Target, the cyanophage Pam3 baseplate plug gp18 domain-containing protein: MNLQEIPLTPNNQHFSITLAGQLLNMRIIWRDAAGWVMDLMNSADEVLISGAPLVPGVDLLAQYKHLGIKGALVVAVENTAEQYPSKTNLGLASHLYFIPESP

Starting binder, a nanobody: QVQLVESGGGSVQAGGSLRLSCAASGYTYSNVFMAWFRQAPGKGDERVAVILTGSDVTNYADSVKGRFTISQDNAKNTVYLQMNSLKPEDTALYYCASRRPRYGSSEFDNWGQGTQVTVSS

A model of the two together, with the target as the first chain:
């Protein structure tokens, strides 16, 4: 798999996802000042990442490489008129991608 | 529609360097996944490097980390692969690919023709 889209909706959500062979739980919540914010948990719901804002154009895992998740997690927005995932565009014009490392 | 044209391939001795270019023609855009792939004789395709254009987000294959660097010049709609400390096992056809962010398949959907890199011992 060269790119993995993580399908989102413009709603608070909590779901399981496999990233680089690791089964994880992800929670996406709208926080007024911070916008969409991600928490990432292991399969036992122990928190690995708490409160990471969905900021476009950066690797959301950059400060968490010690967790051993082999890849980059990035927000990409289709439309340059909206620079961040909005309350209404999440999963529609804004996308969350995982870029797995090549072996 | 985007057309991708690679250049900069050639022959070099082990330990040498080459810089590949992937020029995109058609409409100018940012927020595109651009990748370098390589195919060595008798082997499958390997994704060597990925960049999300307009950002600093990059990803590398373990086999090239520390030796290869993907970069971009958005004014020229061009992505580069700087290849340092080349080894004979880096010999391959190198080609670039692109994908715009959108709902659907995770596959790259625009491909260049490739440029040959040959590294002699």
């Amino acid at each position: 798999m060269n790119l993995q889209e993580i399908p989102l909706t413009p709603n608070n959500q909590h779901f399981s996802i496999t990233l680089a062979g690791q089964l994880l739980n992800m929670r996406i919540i709208w926080r007024d000042a911070a916008g969409w914010v991600m928490d990432l948990m292991n399969s036992a719901d122990e928190v690995l990442i708490s409160g990471a804002p969905l900021v476009p154009g950066v690797d959301l895992l950059a400060q968490y490489k010690h967790l051993g998740i082999k890849g980059a997690l990035v927000v990409a927005v289709e439309n340059t008129a909206e620079q961040y995932p909005s309350k209404t565009n999440l999963g529609l014009a804004s996308h969350l991608y995982f870029i797995p490392e090549s072996p | 529609q985007v057309q991708l044209v690679e250049s900069g391939g050639g022959s070099v001795q082990a330990g040498g360097s080459l810089r590949l270019s992937c020029a995109a023609s058609g409409y100018t855009y940012s927020n595109v996944f651009m990748a370098w792939f390589r195919q060595a004789p008798g082997k499958g395709d390997e994704r060597v490097a990925v960049i999300l254009t307009g950002s600093d987000v990059t990803n590398y294959a373990d086999s090239v980390k520390g030796r290869f660097t993907i970069s971009q010049d958005n004014a020229k709609n061009t992505v580069y692969l700087q290849m340092n400390s080349l080894k004979p096992e880096d010999t391959a056809l190198y080609y670039c690919a692109s994908r715009r962010p959108r709902y659907g398949s995770s596959e790259f959907d625009n491909w260049g023709q490739g440029t040959q890199v040959t590294v002699s011992s």

The site on the target spans its N-terminal residues N2 to E5, a largely hydrophobic strand surface including V74, A76, Y97 and I99, and loops bearing the acidic D59, E78 and E101. The binder's F33 lies against the strands, CDR2 sits near target D59 and E101, and CDR3 runs past target Y97 to the N-terminus. Residues are numbered sequentially along each chain, without an antibody numbering scheme.

Every structure, gain and loss described here is a computational estimate, not a measurement. Each round makes swaps in the parent sequence, the best binder so far.

## Round 1

The binder bearing V57L, G104R and S106I is predicted to fall far short of the parent sequence. In CDR2, L57 loses contact with target V58. In CDR3, R104 keeps the backbone hydrogen bond to target E5, but I106 has no hydroxyl to bond with the backbone of target L3. That lost bond may matter, though the swaps cannot be judged separately.

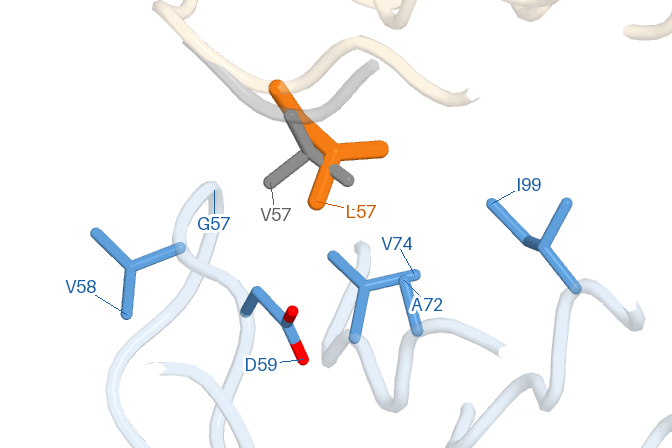
V57L near target V58, D59 and V74, with the old side chain gray, the new one orange and target residues blue. Here and below, any dashes link polar atoms that lie close in one sampled model; the discussion ignores those that don't recur across predictions.

## Round 2

The model suggests that P101F, Y103R and S106F, all in CDR3, leave affinity far lower than before. F101 extends to target V77 and E78, and R103 bonds to the backbone of target G91. However, F106 gives up the hydrogen bond to target L3, and binder N31 loses its bond to target V77. Added bulk may be a poor substitute for these polar contacts.

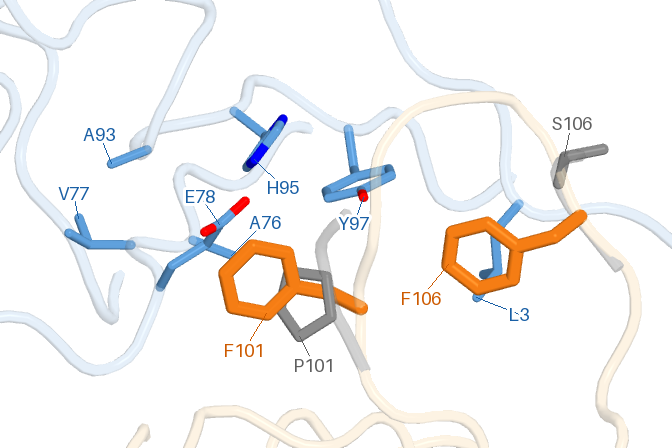
P101F and S106F beside target L3, A76, V77, E78 and Y97.

## Round 3

For L52V, P101L and S106K, the predicted outcome is a large loss of affinity. The original residues touch target V74, the A76 and Y97 pair, and L3, respectively. The variant has no reliable modelled placement, so its contacts cannot explain the result.

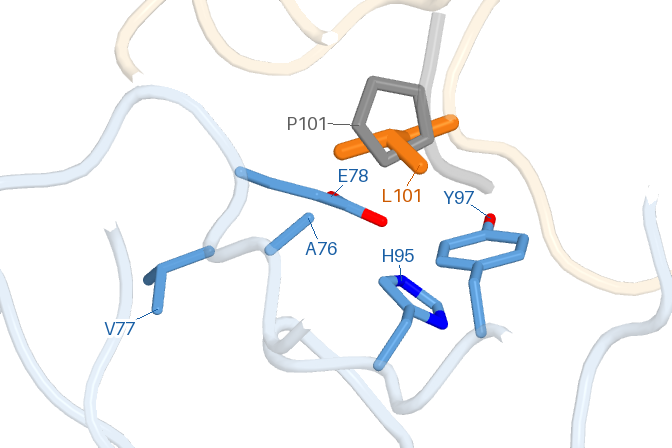
P101L near target A76, E78 and Y97.

## Round 4

With S106P, F108D and D109Y in CDR3, the binder is expected to perform far below the parent sequence. Again its placement is uncertain. Proline removes the hydroxyl at position 106, and aspartate puts a charge where a ring lay against target N2 and L3. Either could be costly, while binder D109 has no stable contact to lose.

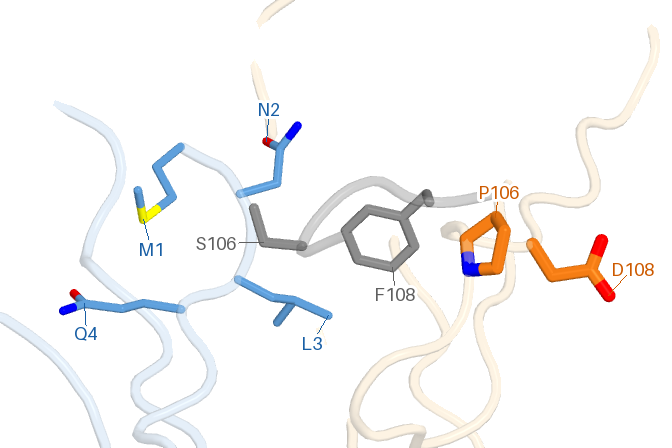
S106P and F108D near target N2 and L3, with the variant overlaid on the parent's pose.

## Round 5

Modelling indicates that P101M, R102W and S106G lower affinity sharply. M101 spreads across target A76 to E78, and G106 bonds to target L3 through its backbone. But W102 loses the backbone bond to target Y97, which M101 now makes, and binder G104 releases target E5. This rearrangement of CDR3 may cost more than the new packing returns.

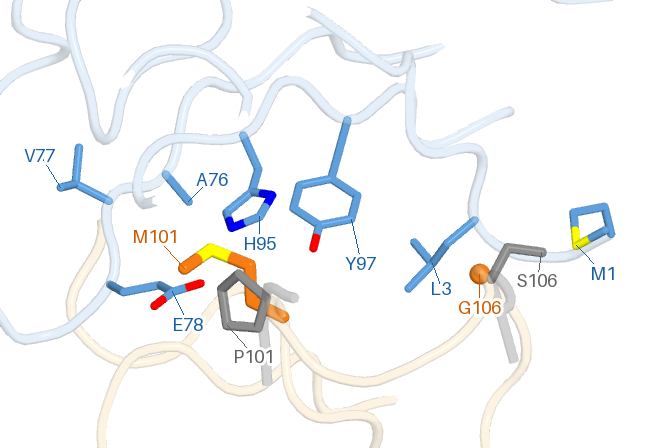
P101M and S106G beside target L3, A76, E78 and Y97.

## Round 6

The predicted result of V57L, P101N and F108L is a loss of affinity. L57 shifts its contact from target D59 to G57, and N101 adds hydrogen bonds to target A76 and Y97. L108 fails to hold target N2 and L3 as the phenylalanine does, and binder F33 loses target V74. The lost packing may outweigh the new bonds.

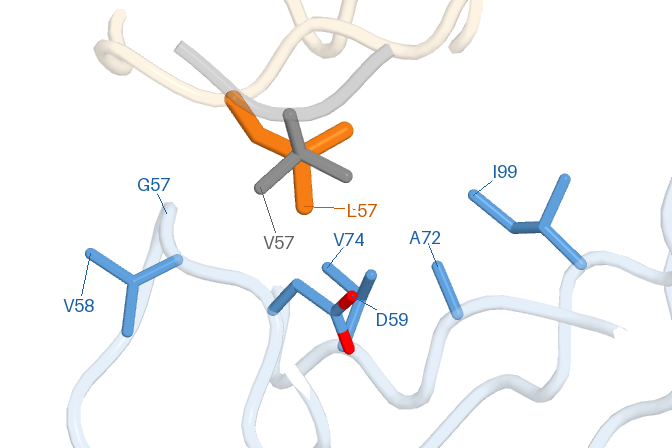
V57L near target G57, V58, D59 and V74.

## Round 7

The binder bearing Y103Q is predicted to outperform the parent sequence. The tyrosine in CDR3 only grazes target E5, E78 and H95, whereas glutamine rests against H95 and hydrogen-bonds to the backbone of target G91. A flexible polar side chain seems to suit this spot, even though binder G104 loses its bond to target E5. Y103Q is carried forward.

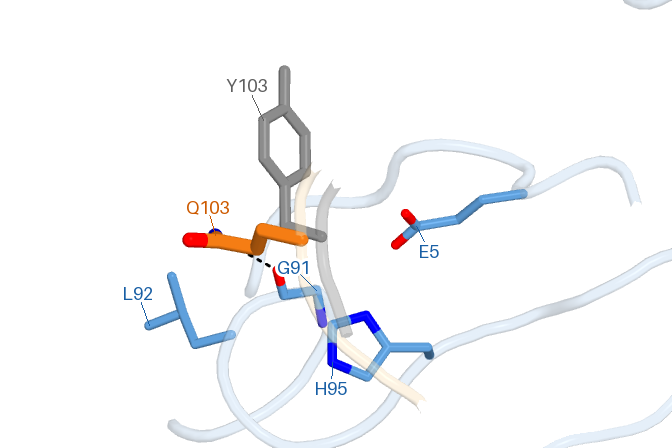
Y103Q beside target E5, G91, L92 and H95.

## Round 8

The model suggests that S30V, V32R and F108Y leave affinity much lower than before. Neither CDR1 position contacts the target steadily, before or after. Y108 only brushes target N2 and L3, and binder R99 also loses L3. The added hydroxyl may disturb this packing, although indirect effects from CDR1 remain possible.

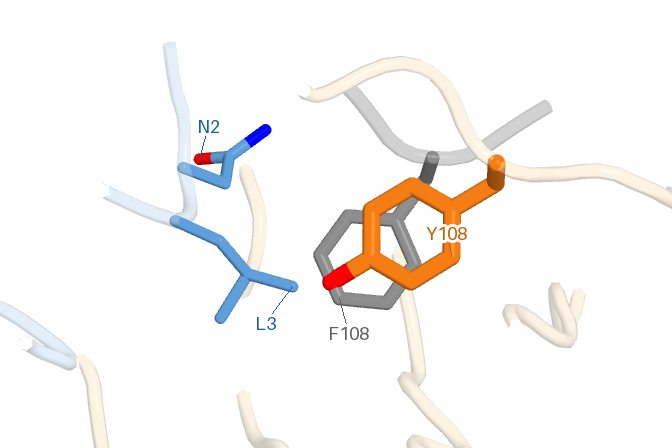
F108Y beside target N2 and L3.

## Round 9

For Y29S, T58A and Q103Y, the computed outcome is a steep drop in affinity. Binder positions 29 and 58 make no lasting contact in either form. The restored tyrosine lies against target P7 and abandons G91 and H95, which probably undoes the benefit of round 7.

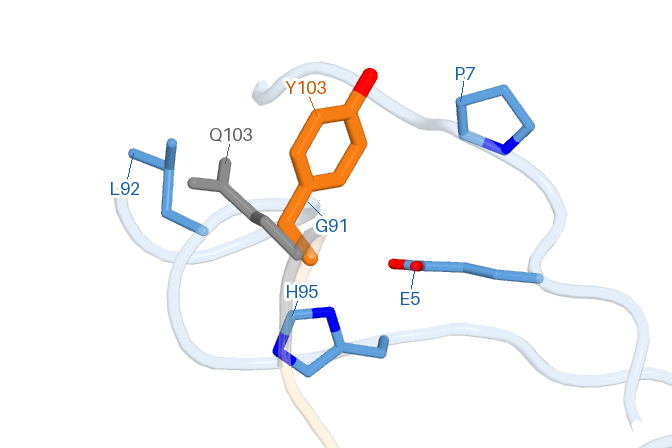
Q103Y near target P7, G91 and H95.

## Round 10

The variant with V32Y, R102K and Q103Y is expected to trail the parent sequence by a wide margin. Y32 makes no steady contact, and K102 preserves the backbone bond to target Y97. The clearest change is again at Y103, which loses the bond to target G91 and only skims the surface.

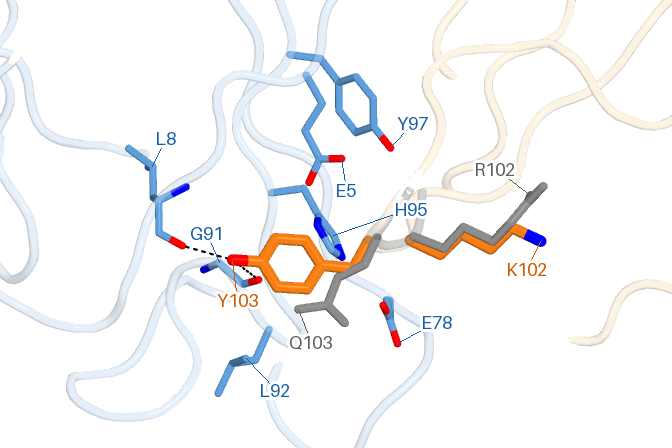
Q103Y and R102K near target E78, G91, H95 and Y97.

## Round 11

According to the model, F33L, V50F and R99M reduce affinity. F50 packs more closely against target I99, and M99 adds target Y97 to its contact with L3. In CDR1, however, F33 spans target L3, V74, A76, Y97 and I99, while L33 retains only Y97. Leucine may be too small to cover this hydrophobic surface.

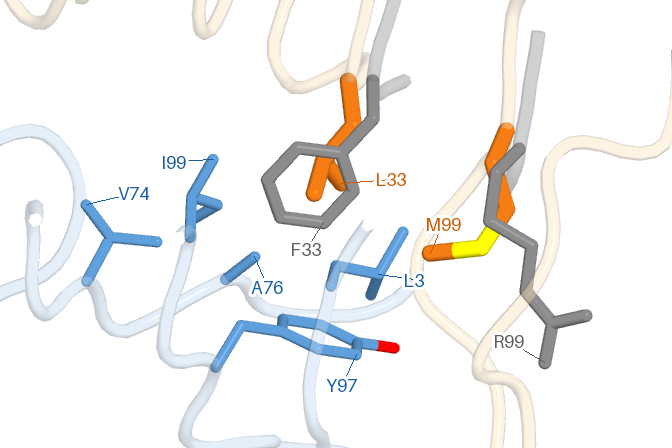
F33L and R99M against target L3, V74, A76, Y97 and I99.

## Round 12

The predicted outcome of G104Y is a loss of affinity. The glycine scarcely touches target E5, whereas Y104 bonds to it through the backbone, and binder S106 gains a backbone bond to target L3. These contacts do not explain the loss. Possibly CDR3 benefits from glycine's conformational freedom here.

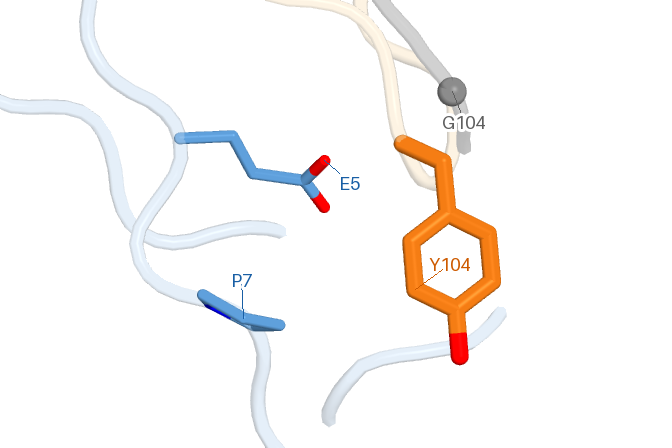
G104Y near target E5 and P7.

## Round 13

The binder bearing N59L, R99F and Q103R is predicted to surpass the parent sequence. In CDR2, L59 keeps target I99 and E101 and adds G71 and A72. In CDR3, F99 lies against target Y97 as well as L3, while R103 rests on target L92 and makes a backbone bond to E78. Wider hydrophobic packing plausibly helps, although binder F33 and L52 lose target V74. No swap can be credited alone, and all are carried forward.

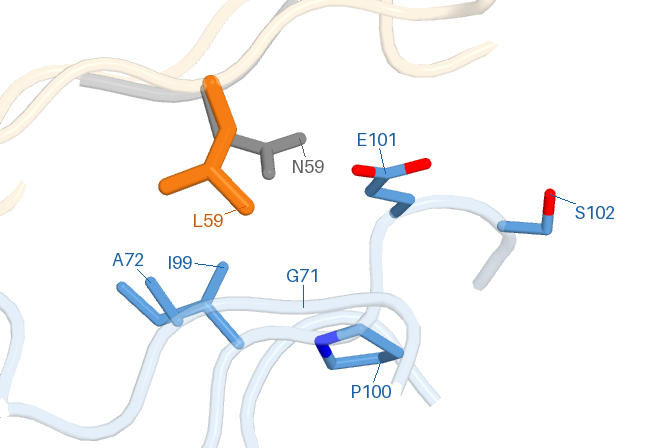
N59L beside target G71, A72, I99 and E101.

## Round 14

The model suggests that F99E, R103Y and F108Y leave affinity far below its previous level. E99 brings a charge next to the hydrophobic target L3 and loses Y97. Y103 gives up target L92 and the bond to E78, and Y108 loses target L3. The likely cause is a loosening of contacts along CDR3.

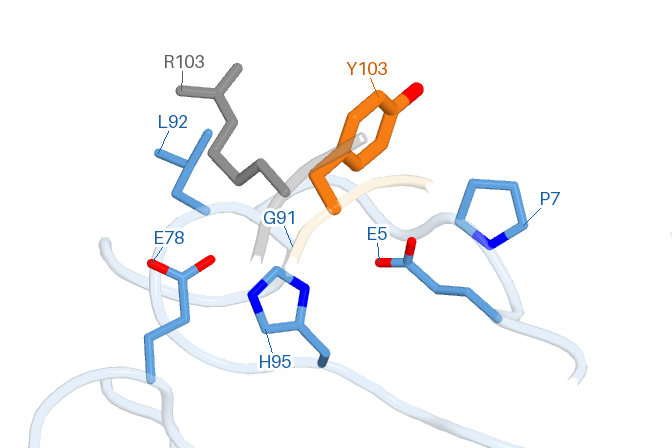
R103Y near target E78, G91, L92 and H95.

## Round 15

For L59N, F99E and R103Y, the predicted outcome is a large loss of affinity. N59 withdraws from target G71 and A72, E99 loses target Y97, and Y103 touches the target only lightly. Binder F108 is intact this time, which suggests that the swaps shared with round 14 are harmful, without proving it for either.

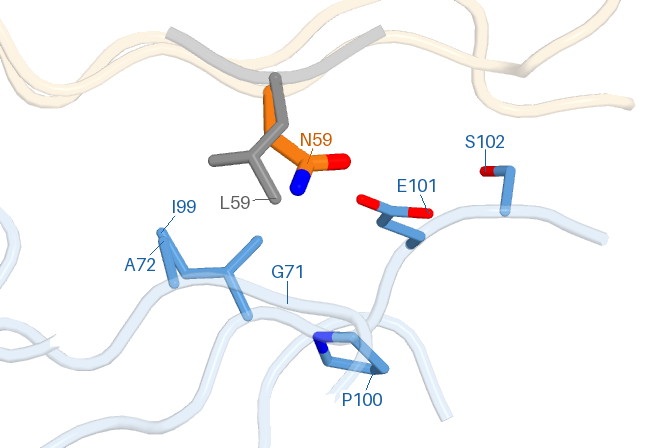
L59N beside target G71, A72, I99 and E101.

## Round 16

With S30D, L59R and S105G, the binder is expected to outperform the parent sequence. R59 forms salt bridges with target D59 and E101 while still packing against A72 and I99. Arginine suits this setting, with a long stem for the nonpolar residues and a positive tip for the acids. G105 gains a backbone bond to target E5, and D30 only grazes target N79. Binder F108 loses target L3, and R103 its bond to target E78. The swaps are carried forward together, their separate contributions unknown.

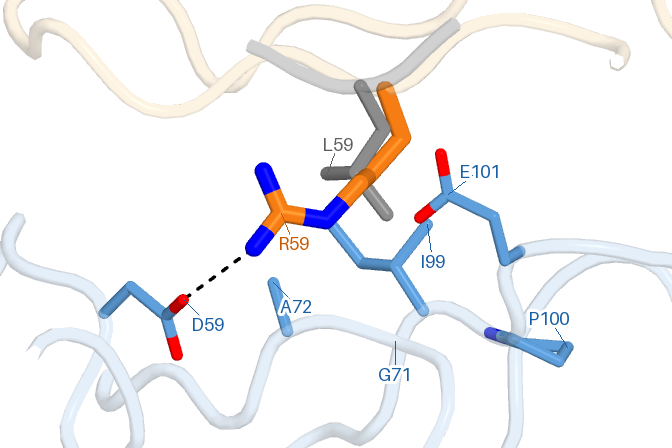
L59R among target D59, A72, I99 and E101.

## Round 17

Modelling indicates that F33M lowers affinity greatly. Methionine keeps target L3, Y97 and I99 but loses V74 and A76, and binder L52 also loses A76. Since this swap stands alone, it supports the inference from round 11 that hydrophobicity is not enough here, and that the broad ring of phenylalanine matters.

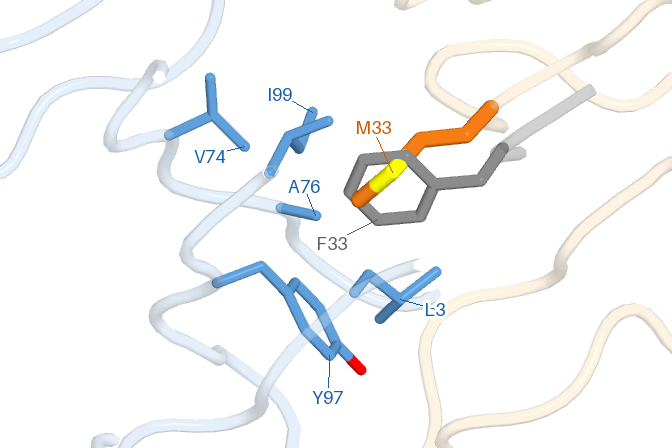
F33M against target L3, V74, A76, Y97 and I99.

## Round 18

The predicted result of R59Q is a loss of affinity. Glutamine still touches target I99 and E101, but it loses A72 and, being neutral, cannot form the salt bridges to target D59 and E101. This single swap suggests that arginine's charge and reach both contribute.

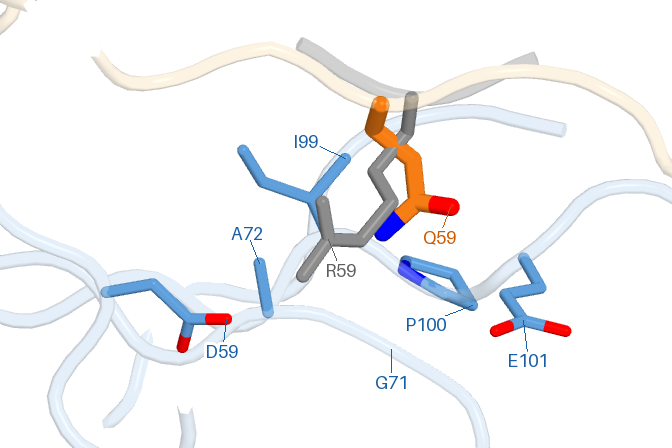
R59Q near target D59, A72, I99 and E101.

## Round 19

The binder bearing N31M, F33K and V57F is predicted to do far worse than the parent sequence. N31 only brushes target V77 and N79, and V57 rests on target V58. With no dependable placement for the variant, its contacts are unknown, but replacing the F33 ring with a charged lysine on a hydrophobic surface is a plausible cause.

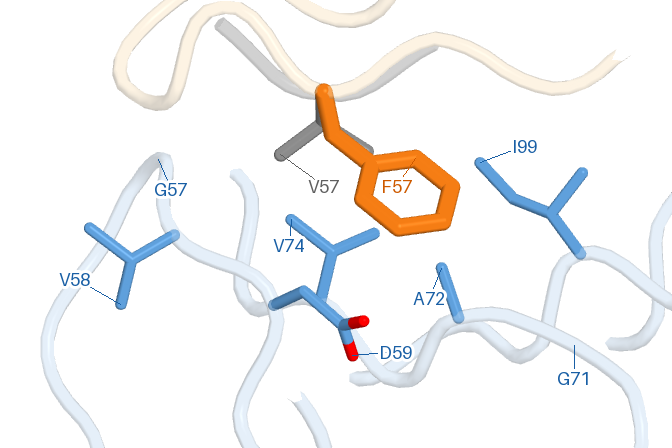
V57F near target V58, D59 and V74, with the variant overlaid on the parent's pose.

## The final design

The best design comes from round 16 and differs from the start by S30D, N59R, R99F, Y103R and S105G. It is predicted to bind far better than the starting nanobody, with a confidently modelled interface.

Final binder: QVQLVESGGGSVQAGGSLRLSCAASGYTYDNVFMAWFRQAPGKGDERVAVILTGSDVTRYADSVKGRFTISQDNAKNTVYLQMNSLKPEDTALYYCASFRPRRGGSEFDNWGQGTQVTVSS

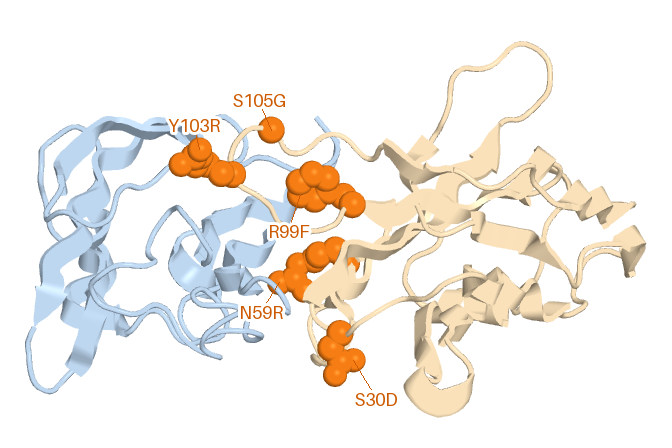
The final complex, with the target pale blue, the binder pale orange and side chains that differ from the start as orange spheres.

## What the target wants

The predictions favor aromatic cover for the target's hydrophobic surface. Binder F33 spans the strands, and even methionine is a poor substitute. Binder F99 adds packing against target L3 and Y97, though it is never tested alone. At binder position 59, they favor a long, positive side chain that reaches target D59 and E101, with framework K65 also pairing with E101.

In CDR3, they favor a flexible polar residue at position 103, glutamine or arginine, over tyrosine. Small residues suit positions 104 to 106, where the glycines and serine hydrogen-bond to target E5 and L3. Binder P101, S106 and F108 appear worth keeping, since every variant altering them is predicted to be weaker, although always alongside other swaps.

The changes to avoid are removing the ring at binder position 33, neutralizing position 59, placing tyrosine at 103 or 104 and, less certainly, introducing an acid at 99.